Student: What surface does this antibody Fv cover on its target, an HTH cro/C1-type domain-containing protein?

The target is: MSKIIEDIRDDLAALHDAGAVGKVTLREFDSLCPPPVRDLDATDIRRLRESLNFSQPVFALHLHTTASTVRKWEQGQTRPTGPALKLLNLIADKGLQAIL

The starting binder is: VH: QVQLVQSGAEVKKPGASVKVSCKASGYTFTGGFINWVRQAPGQGLEWMGDIIPLSGTTQYDKKFQGRVTMTRDTSISTAYMELSRLRSDDTAVYYCARSRILDFVGFSMNVWGQGTTVTVSS VL: DIQMTQSPSFLSASVGDRVTITCRASQGISNRLAWYQQKPEKAPKRLIYAADILQSGVPSRFSGSGSGTEFTLTISSLQPEDFATYYCQQTFGDTRTFGQGTKLEIK

Structure prediction before any mutation:
């Protein structure tokens, strides 16, 4: 989640606790924000791949990357960033169909 | 609405086996993980293991290795946990619980079944 | 195995109090920690995941903090419906370990 969006969310929560805004306002803010892109560690990536019943090469194919890259992520040598991290988040949120 | 509905209470004798079912509805059963967690009377929560419904792949806590078998039938969206060679200290409520990767810290459990009481007595 | 130790095991408090429950991991677990509330005869309910993210539908008086080995659950103003047992759970790696629980009772 971007720092700016987190800061605004925190400000709205503080206003809610003080009684200046209602819970509906917090809910409306959250629904308008883009979902945060979340870091995935080595175990998260491996378990996501396993939950789809994919080998590392097949998973890499769907992510438009290499089996070597997926292997390195799952060993904790590197972490996904940028477009790869976004694709991983989309698959985990919405299933494989979200990137076909 | 996502639901996990478990089979009814069981009374067993020591040495027997029990098989608890957990039927999922309201989501794609093959998406995610099913955990099994038990709670003895007056005690805390104890993770037993999980299963990946798509592949049937399991992992078990060491404490239950060799006595527990977790399976599933994807055609009826149902997971199963079988515990063999029951002892009196296996008396507990047994829960199934769903987890997803992007409930965003690995494998925490966002939806729980109602629990199945298993009593092991002579 | 990663061991999770909660403190206190038992807490007596009044409506309106601020309460804090702590959870310590035997090794670093990053932010891979969840908090659950369990009422008698009921299944647990997830309150917090990723150490500090509030589950949708959980009141804002609940908050979580911490990373690494030390974590806290805070209830800023205790309500009558908050009397329950609270569990932390590590969600690091392949295994899942719960703390022993903290029973929160009305004073």

Tutor: It covers a highly charged loop and helix from R38 to N53, plus a helical patch around A92 and D93. Numbering runs sequentially along each chain. All structures and outcomes here are computed, not measured.

Student: Heavy S55 grazes target N53, and light G93 grazes target T43. How is binding affected by heavy S55T with light G93D?

Tutor: Negatively, in the prediction, so the starting design remains the current lead. The mutant has no reliable pose to explain why.

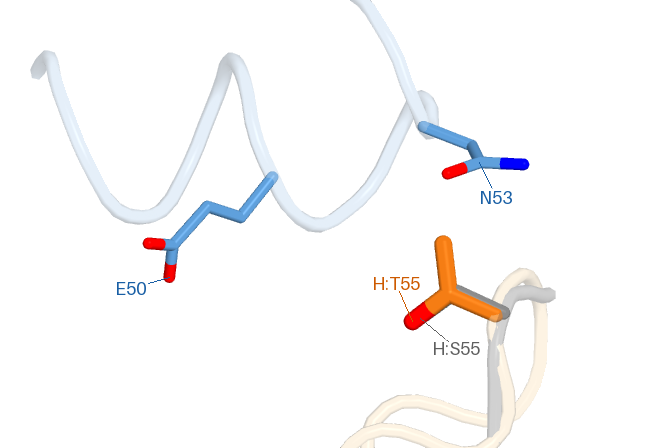
Heavy S55T overlaid on the earlier pose, with the old side chain gray, the new one orange, and target E50 and N53 blue. Only one of the repeated predictions is pictured each time, with dashes for its possible hydrogen bonds; the text counts only contacts that most of the models share.

Student: Heavy T57 and light F92 make no steady contact. Do heavy T57K and light F92K strengthen or weaken the complex?

Tutor: They strengthen the modelled complex, and both are kept. Heavy K57 forms a salt bridge with target E50, and light K92 with target D41. Matching these acids probably helps, though either lysine's share is unclear.

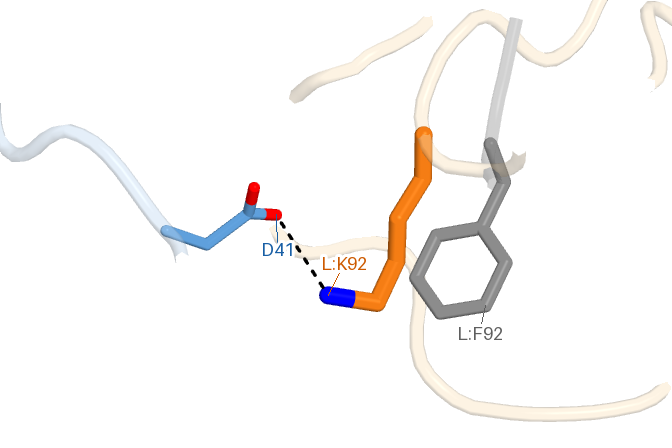
Light F92K beside target D41.

Student: Heavy S55 now rests against target N53, and heavy F104 against target R38 and A92. Does heavy S55Y with F104W outperform the current lead?

Tutor: No, it is predicted to underperform badly, with no dependable pose. Either larger side chain might crowd the interface.

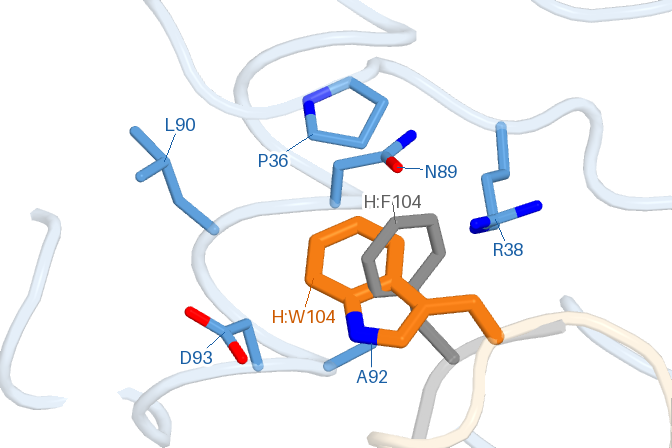
Heavy F104W among target R38, N89, A92 and D93.

Student: Heavy L54 touches target L52 and N53, while light D94 pairs with target R46. Do heavy L54Y and light D94W weaken or strengthen the association?

Tutor: They greatly weaken the predicted association, leaving the pose uncertain. Added bulk or the lost charge pair could be responsible.

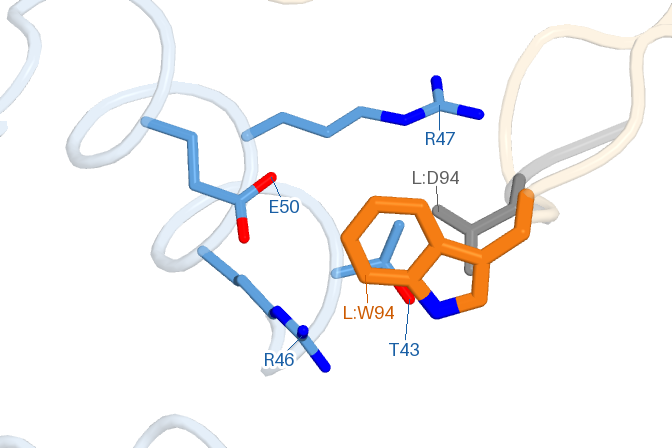
Light D94W near target T43, R46, R47 and E50.

Student: Heavy L102 touches target D93 and K94 and shares a backbone hydrogen bond with target A92. Light T95 has no stable contact. Should I expect heavy L102G with light T95H to change binding?

Tutor: Expect a change for the better, so both carry forward. Glycine keeps the backbone bond, the histidine finds no steady partner, and heavy R100, I101 and F107 gain contacts, though I101 leaves target S51. Removing leucine may let the loop settle, but neither substitution is tested alone.

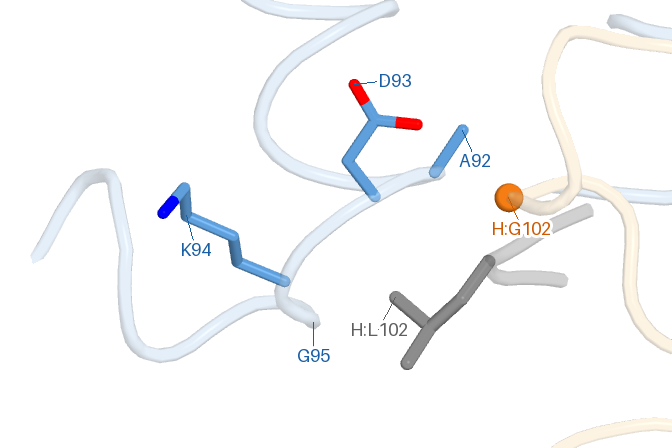
Heavy L102G beside target A92, D93 and K94.

Student: Light R32 forms salt bridges with target D41 and D44 and bonds to the backbone of target D39. With light R32W, would binding get stronger?

Tutor: No, predicted binding weakens sharply, and no trustworthy pose emerges. Tryptophan presumably cannot replace a positive charge between two acids.

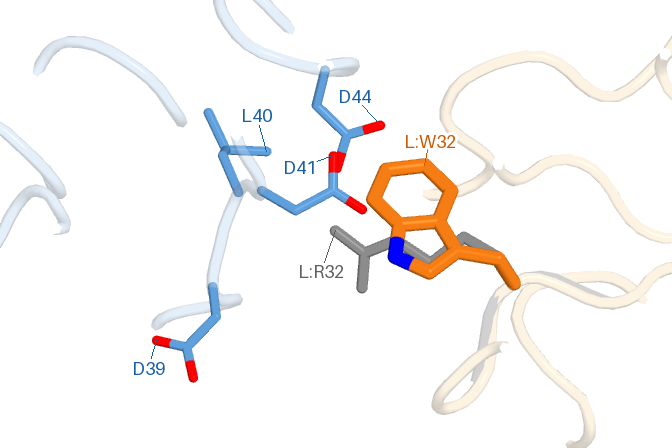
Light R32W overlaid on the earlier pose, near target D39, D41 and D44.

Student: Heavy R100 bonds to the backbone of target D93, and light D94 pairs with target R46. How do heavy R100K and light D94G affect binding?

Tutor: Negatively, as modelled. Both interactions vanish, and heavy I101 leaves target R47 and L48. Any of these losses could matter.

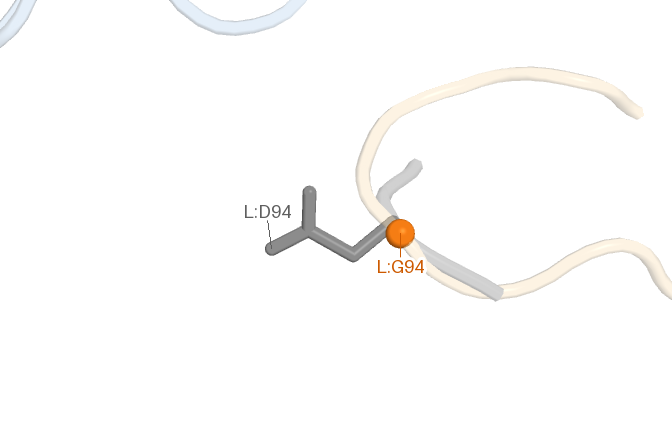
Light D94G, with the earlier binder overlaid on the new pose.

Student: Heavy F33 and I52 both lie against target R47 and S51, and the isoleucine also meets target E50. Do heavy F33E and I52T strengthen or weaken the complex?

Tutor: They severely weaken the computed complex. The pose is unresolved, but losing nonpolar cover over the helix is a plausible cause.

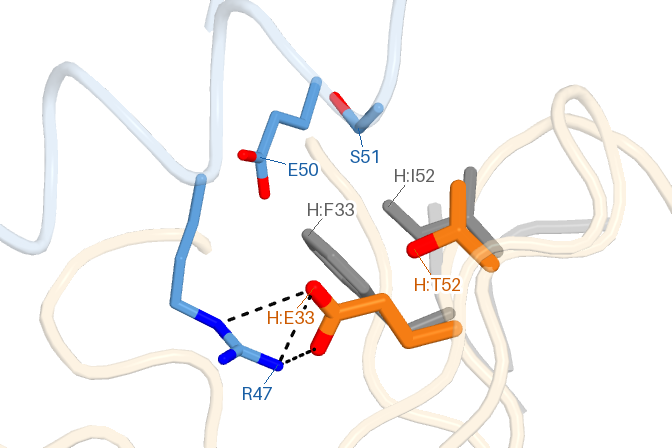
Heavy F33E and I52T near target R47, E50 and S51.

Student: Heavy F107 contacts target T43, D44 and R47, and light K92 pairs with target D41. Does heavy F107Y with light K92F beat the current lead?

Tutor: No, it is predicted to underperform. Tyrosine bonds to the backbone of target D44, but the lysine's salt bridge goes, along with contacts from heavy R100 and I101. Those losses likely outweigh the gain.

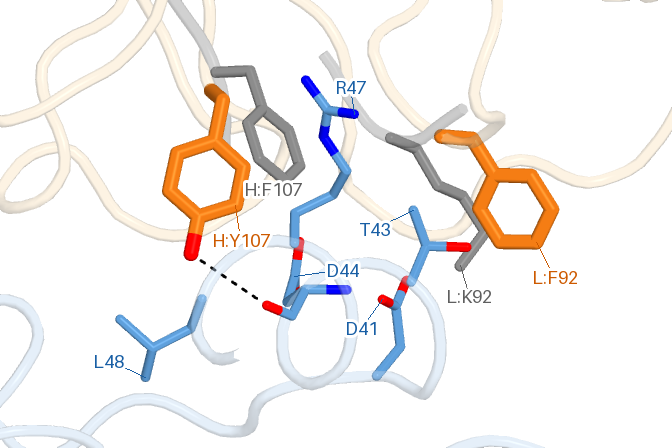
Heavy F107Y and light K92F with target D41, T43, D44 and R47.

Student: Heavy G102 has its backbone bond to target A92, and heavy F104 leans on target R38. Do heavy G102W and F104W weaken or strengthen the association?

Tutor: They weaken it in the model. Heavy W102 touches target A92 and D93 without that bond. Heavy W104 still meets target R38, but heavy V105 no longer does. Two bulky rings may distort the loop.

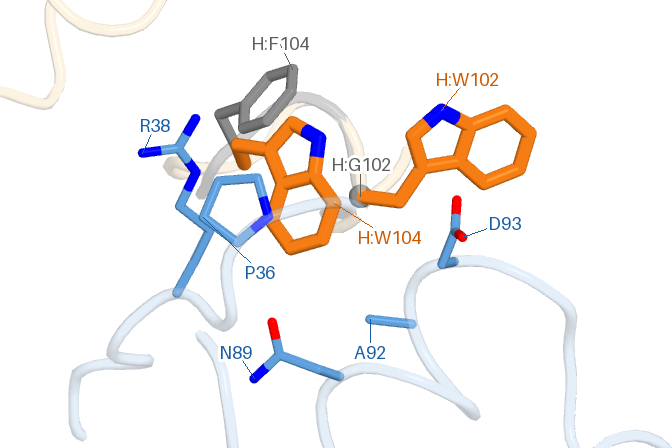
Heavy G102W and F104W near target R38, A92 and D93, with the earlier binder overlaid on the new pose.

Student: Heavy L54 sits against target L52 and N53, and heavy F107 against target T43, D44 and R47. Should heavy L54Q with F107T leave binding intact?

Tutor: No, expect a change for the worse. Glutamine only brushes target S51 and N53, and threonine makes no lasting contact, suggesting lost hydrophobic packing.

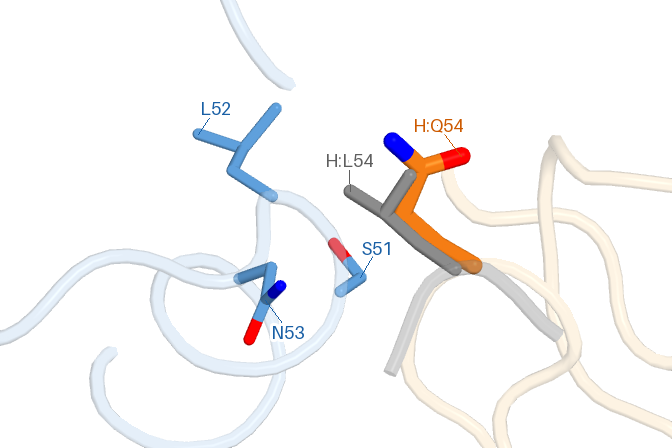
Heavy L54Q beside target S51, L52 and N53.

Student: If heavy F107L alone replaced that ring against target T43, D44 and R47, would binding get stronger?

Tutor: No, predicted binding stays about the same, and the current lead keeps phenylalanine. Leucine touches only target R47, so a nonpolar contact there may be enough.

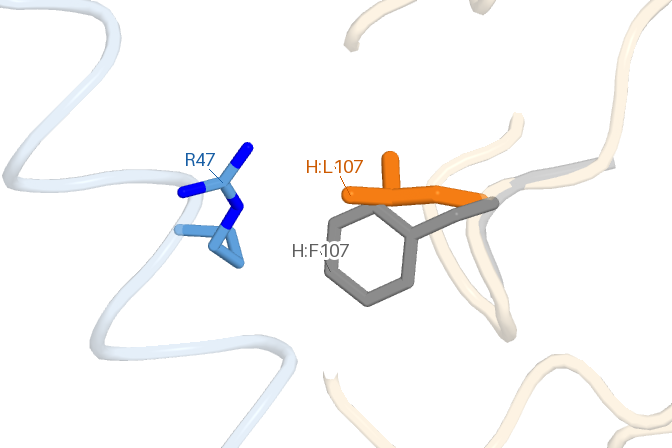
Heavy F107L near target R47, with the earlier binder overlaid on the new pose.

Student: Heavy R100 bonds to target D93's backbone, and light R32 engages target D39, D41 and D44. How is binding affected by heavy R100I with light R32I?

Tutor: Very negatively, by prediction, with no convincing pose. Isoleucine's side chain can make none of those polar bonds, and light R32W suggests that losing the light-chain arginine could suffice.

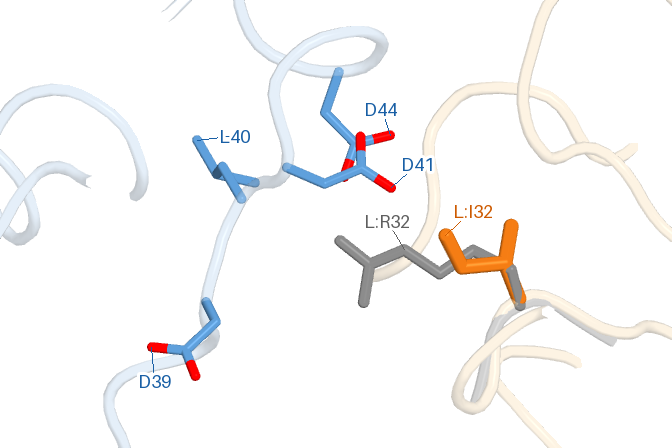
Light R32I overlaid on the earlier pose, near target D39, D41 and D44.

Student: Does heavy L54N, replacing the leucine against target L52 and N53, strengthen or weaken the complex?

Tutor: It weakens the modelled complex. Asparagine hydrogen-bonds to the backbone of target S51 and L52, while heavy R100 loses target D93. The new bonds apparently cannot make up for leucine's fit.

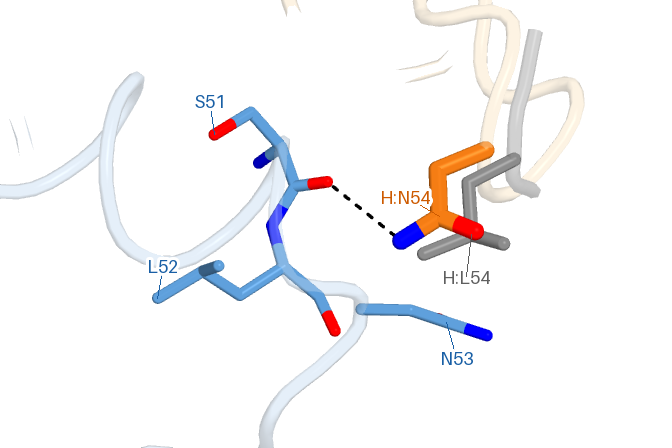
Heavy L54N beside target S51, L52 and N53.

Student: Heavy G102 holds target A92 backbone to backbone. Does the heavy G102K mutant outperform the current lead?

Tutor: Yes, it is predicted to, and it takes over. Heavy K102 makes a backbone hydrogen bond to target R38, and heavy F104 gains target L40, N89 and A92, although heavy R100 and I101 lose contacts. The benefit may come from a loop shift that seats the phenyl ring better.

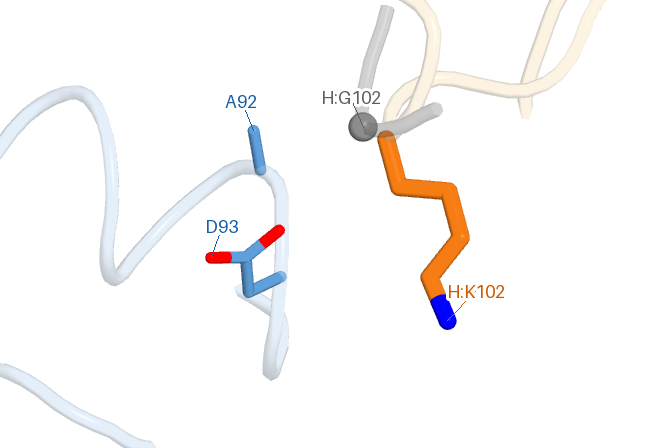
Heavy G102K with target A92 and D93.

Student: Heavy F104 now nestles among target R38, L40, N89 and A92, while light R96 sits near the like-charged target R47. Do heavy F104W and light R96L weaken or strengthen the association?

Tutor: They weaken the predicted association. Leucine removes the like-charge pairing but makes no steady contact, and tryptophan reaches only target P36 and R38. The larger ring probably fits poorly, though its effect is not isolated.

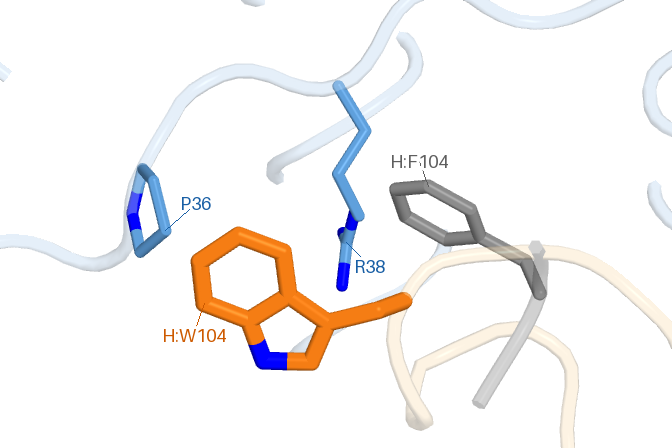
Heavy F104W near target P36 and R38, with the earlier binder overlaid on the new pose.

Student: Heavy Q59 skims target R47, and heavy F104 occupies that same niche. Should I expect heavy Q59D with F104Y to change binding?

Tutor: Yes, expect it to worsen. Tyrosine keeps target R38, L40 and A92 and hydrogen-bonds to target N89, aspartate finds no stable partner, and heavy F107 loses target D44. These contacts do not clearly explain the decline.

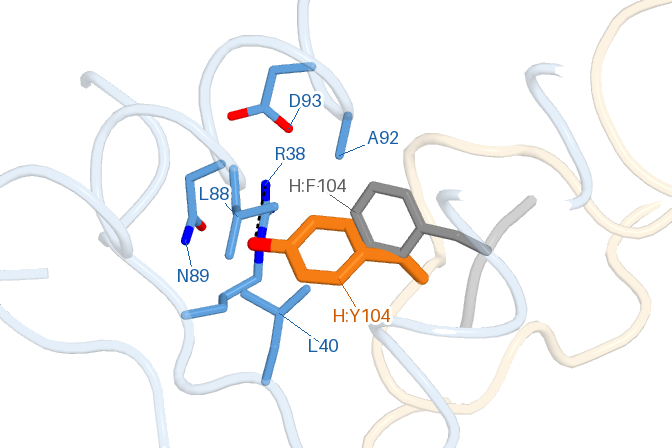
Heavy F104Y among target R38, L40, N89 and A92.

Student: Which design ranks highest overall?

Tutor: The one carrying heavy T57K and L102K with light F92K and T95H. It is predicted to bind far better than the start, with a confidently modelled interface.

Its sequence is: VH: QVQLVQSGAEVKKPGASVKVSCKASGYTFTGGFINWVRQAPGQGLEWMGDIIPLSGKTQYDKKFQGRVTMTRDTSISTAYMELSRLRSDDTAVYYCARSRIKDFVGFSMNVWGQGTTVTVSS VL: DIQMTQSPSFLSASVGDRVTITCRASQGISNRLAWYQQKPEKAPKRLIYAADILQSGVPSRFSGSGSGTEFTLTISSLQPEDFATYYCQQTKGDHRTFGQGTKLEIK

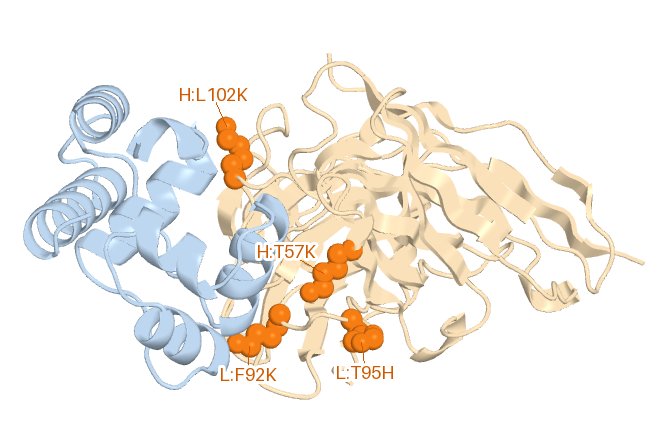
The final complex, with the target pale blue, the binder pale orange, and side chains that differ from the start as orange spheres.

Student: What does this target want from a binder?

Tutor: The predictions favor matched charges: light R32 and K92 at the target's D41 and D44 patch, heavy K57 at target E50, and light D94 at target R46. Heavy D50 also pairs with target R47, though it is never varied.

They also favor well-fitted nonpolar side chains: heavy F33, I52 and L54 along the helix, phenylalanine at heavy 104, and phenylalanine or leucine at heavy 107. At heavy 102, lysine does best, and designs with large hydrophobic residues trail.

The clearest things to avoid are removing the charge at light 32 and making heavy 54 polar. Enlarging heavy F104 also looks unfavorable, although that evidence comes only from paired substitutions.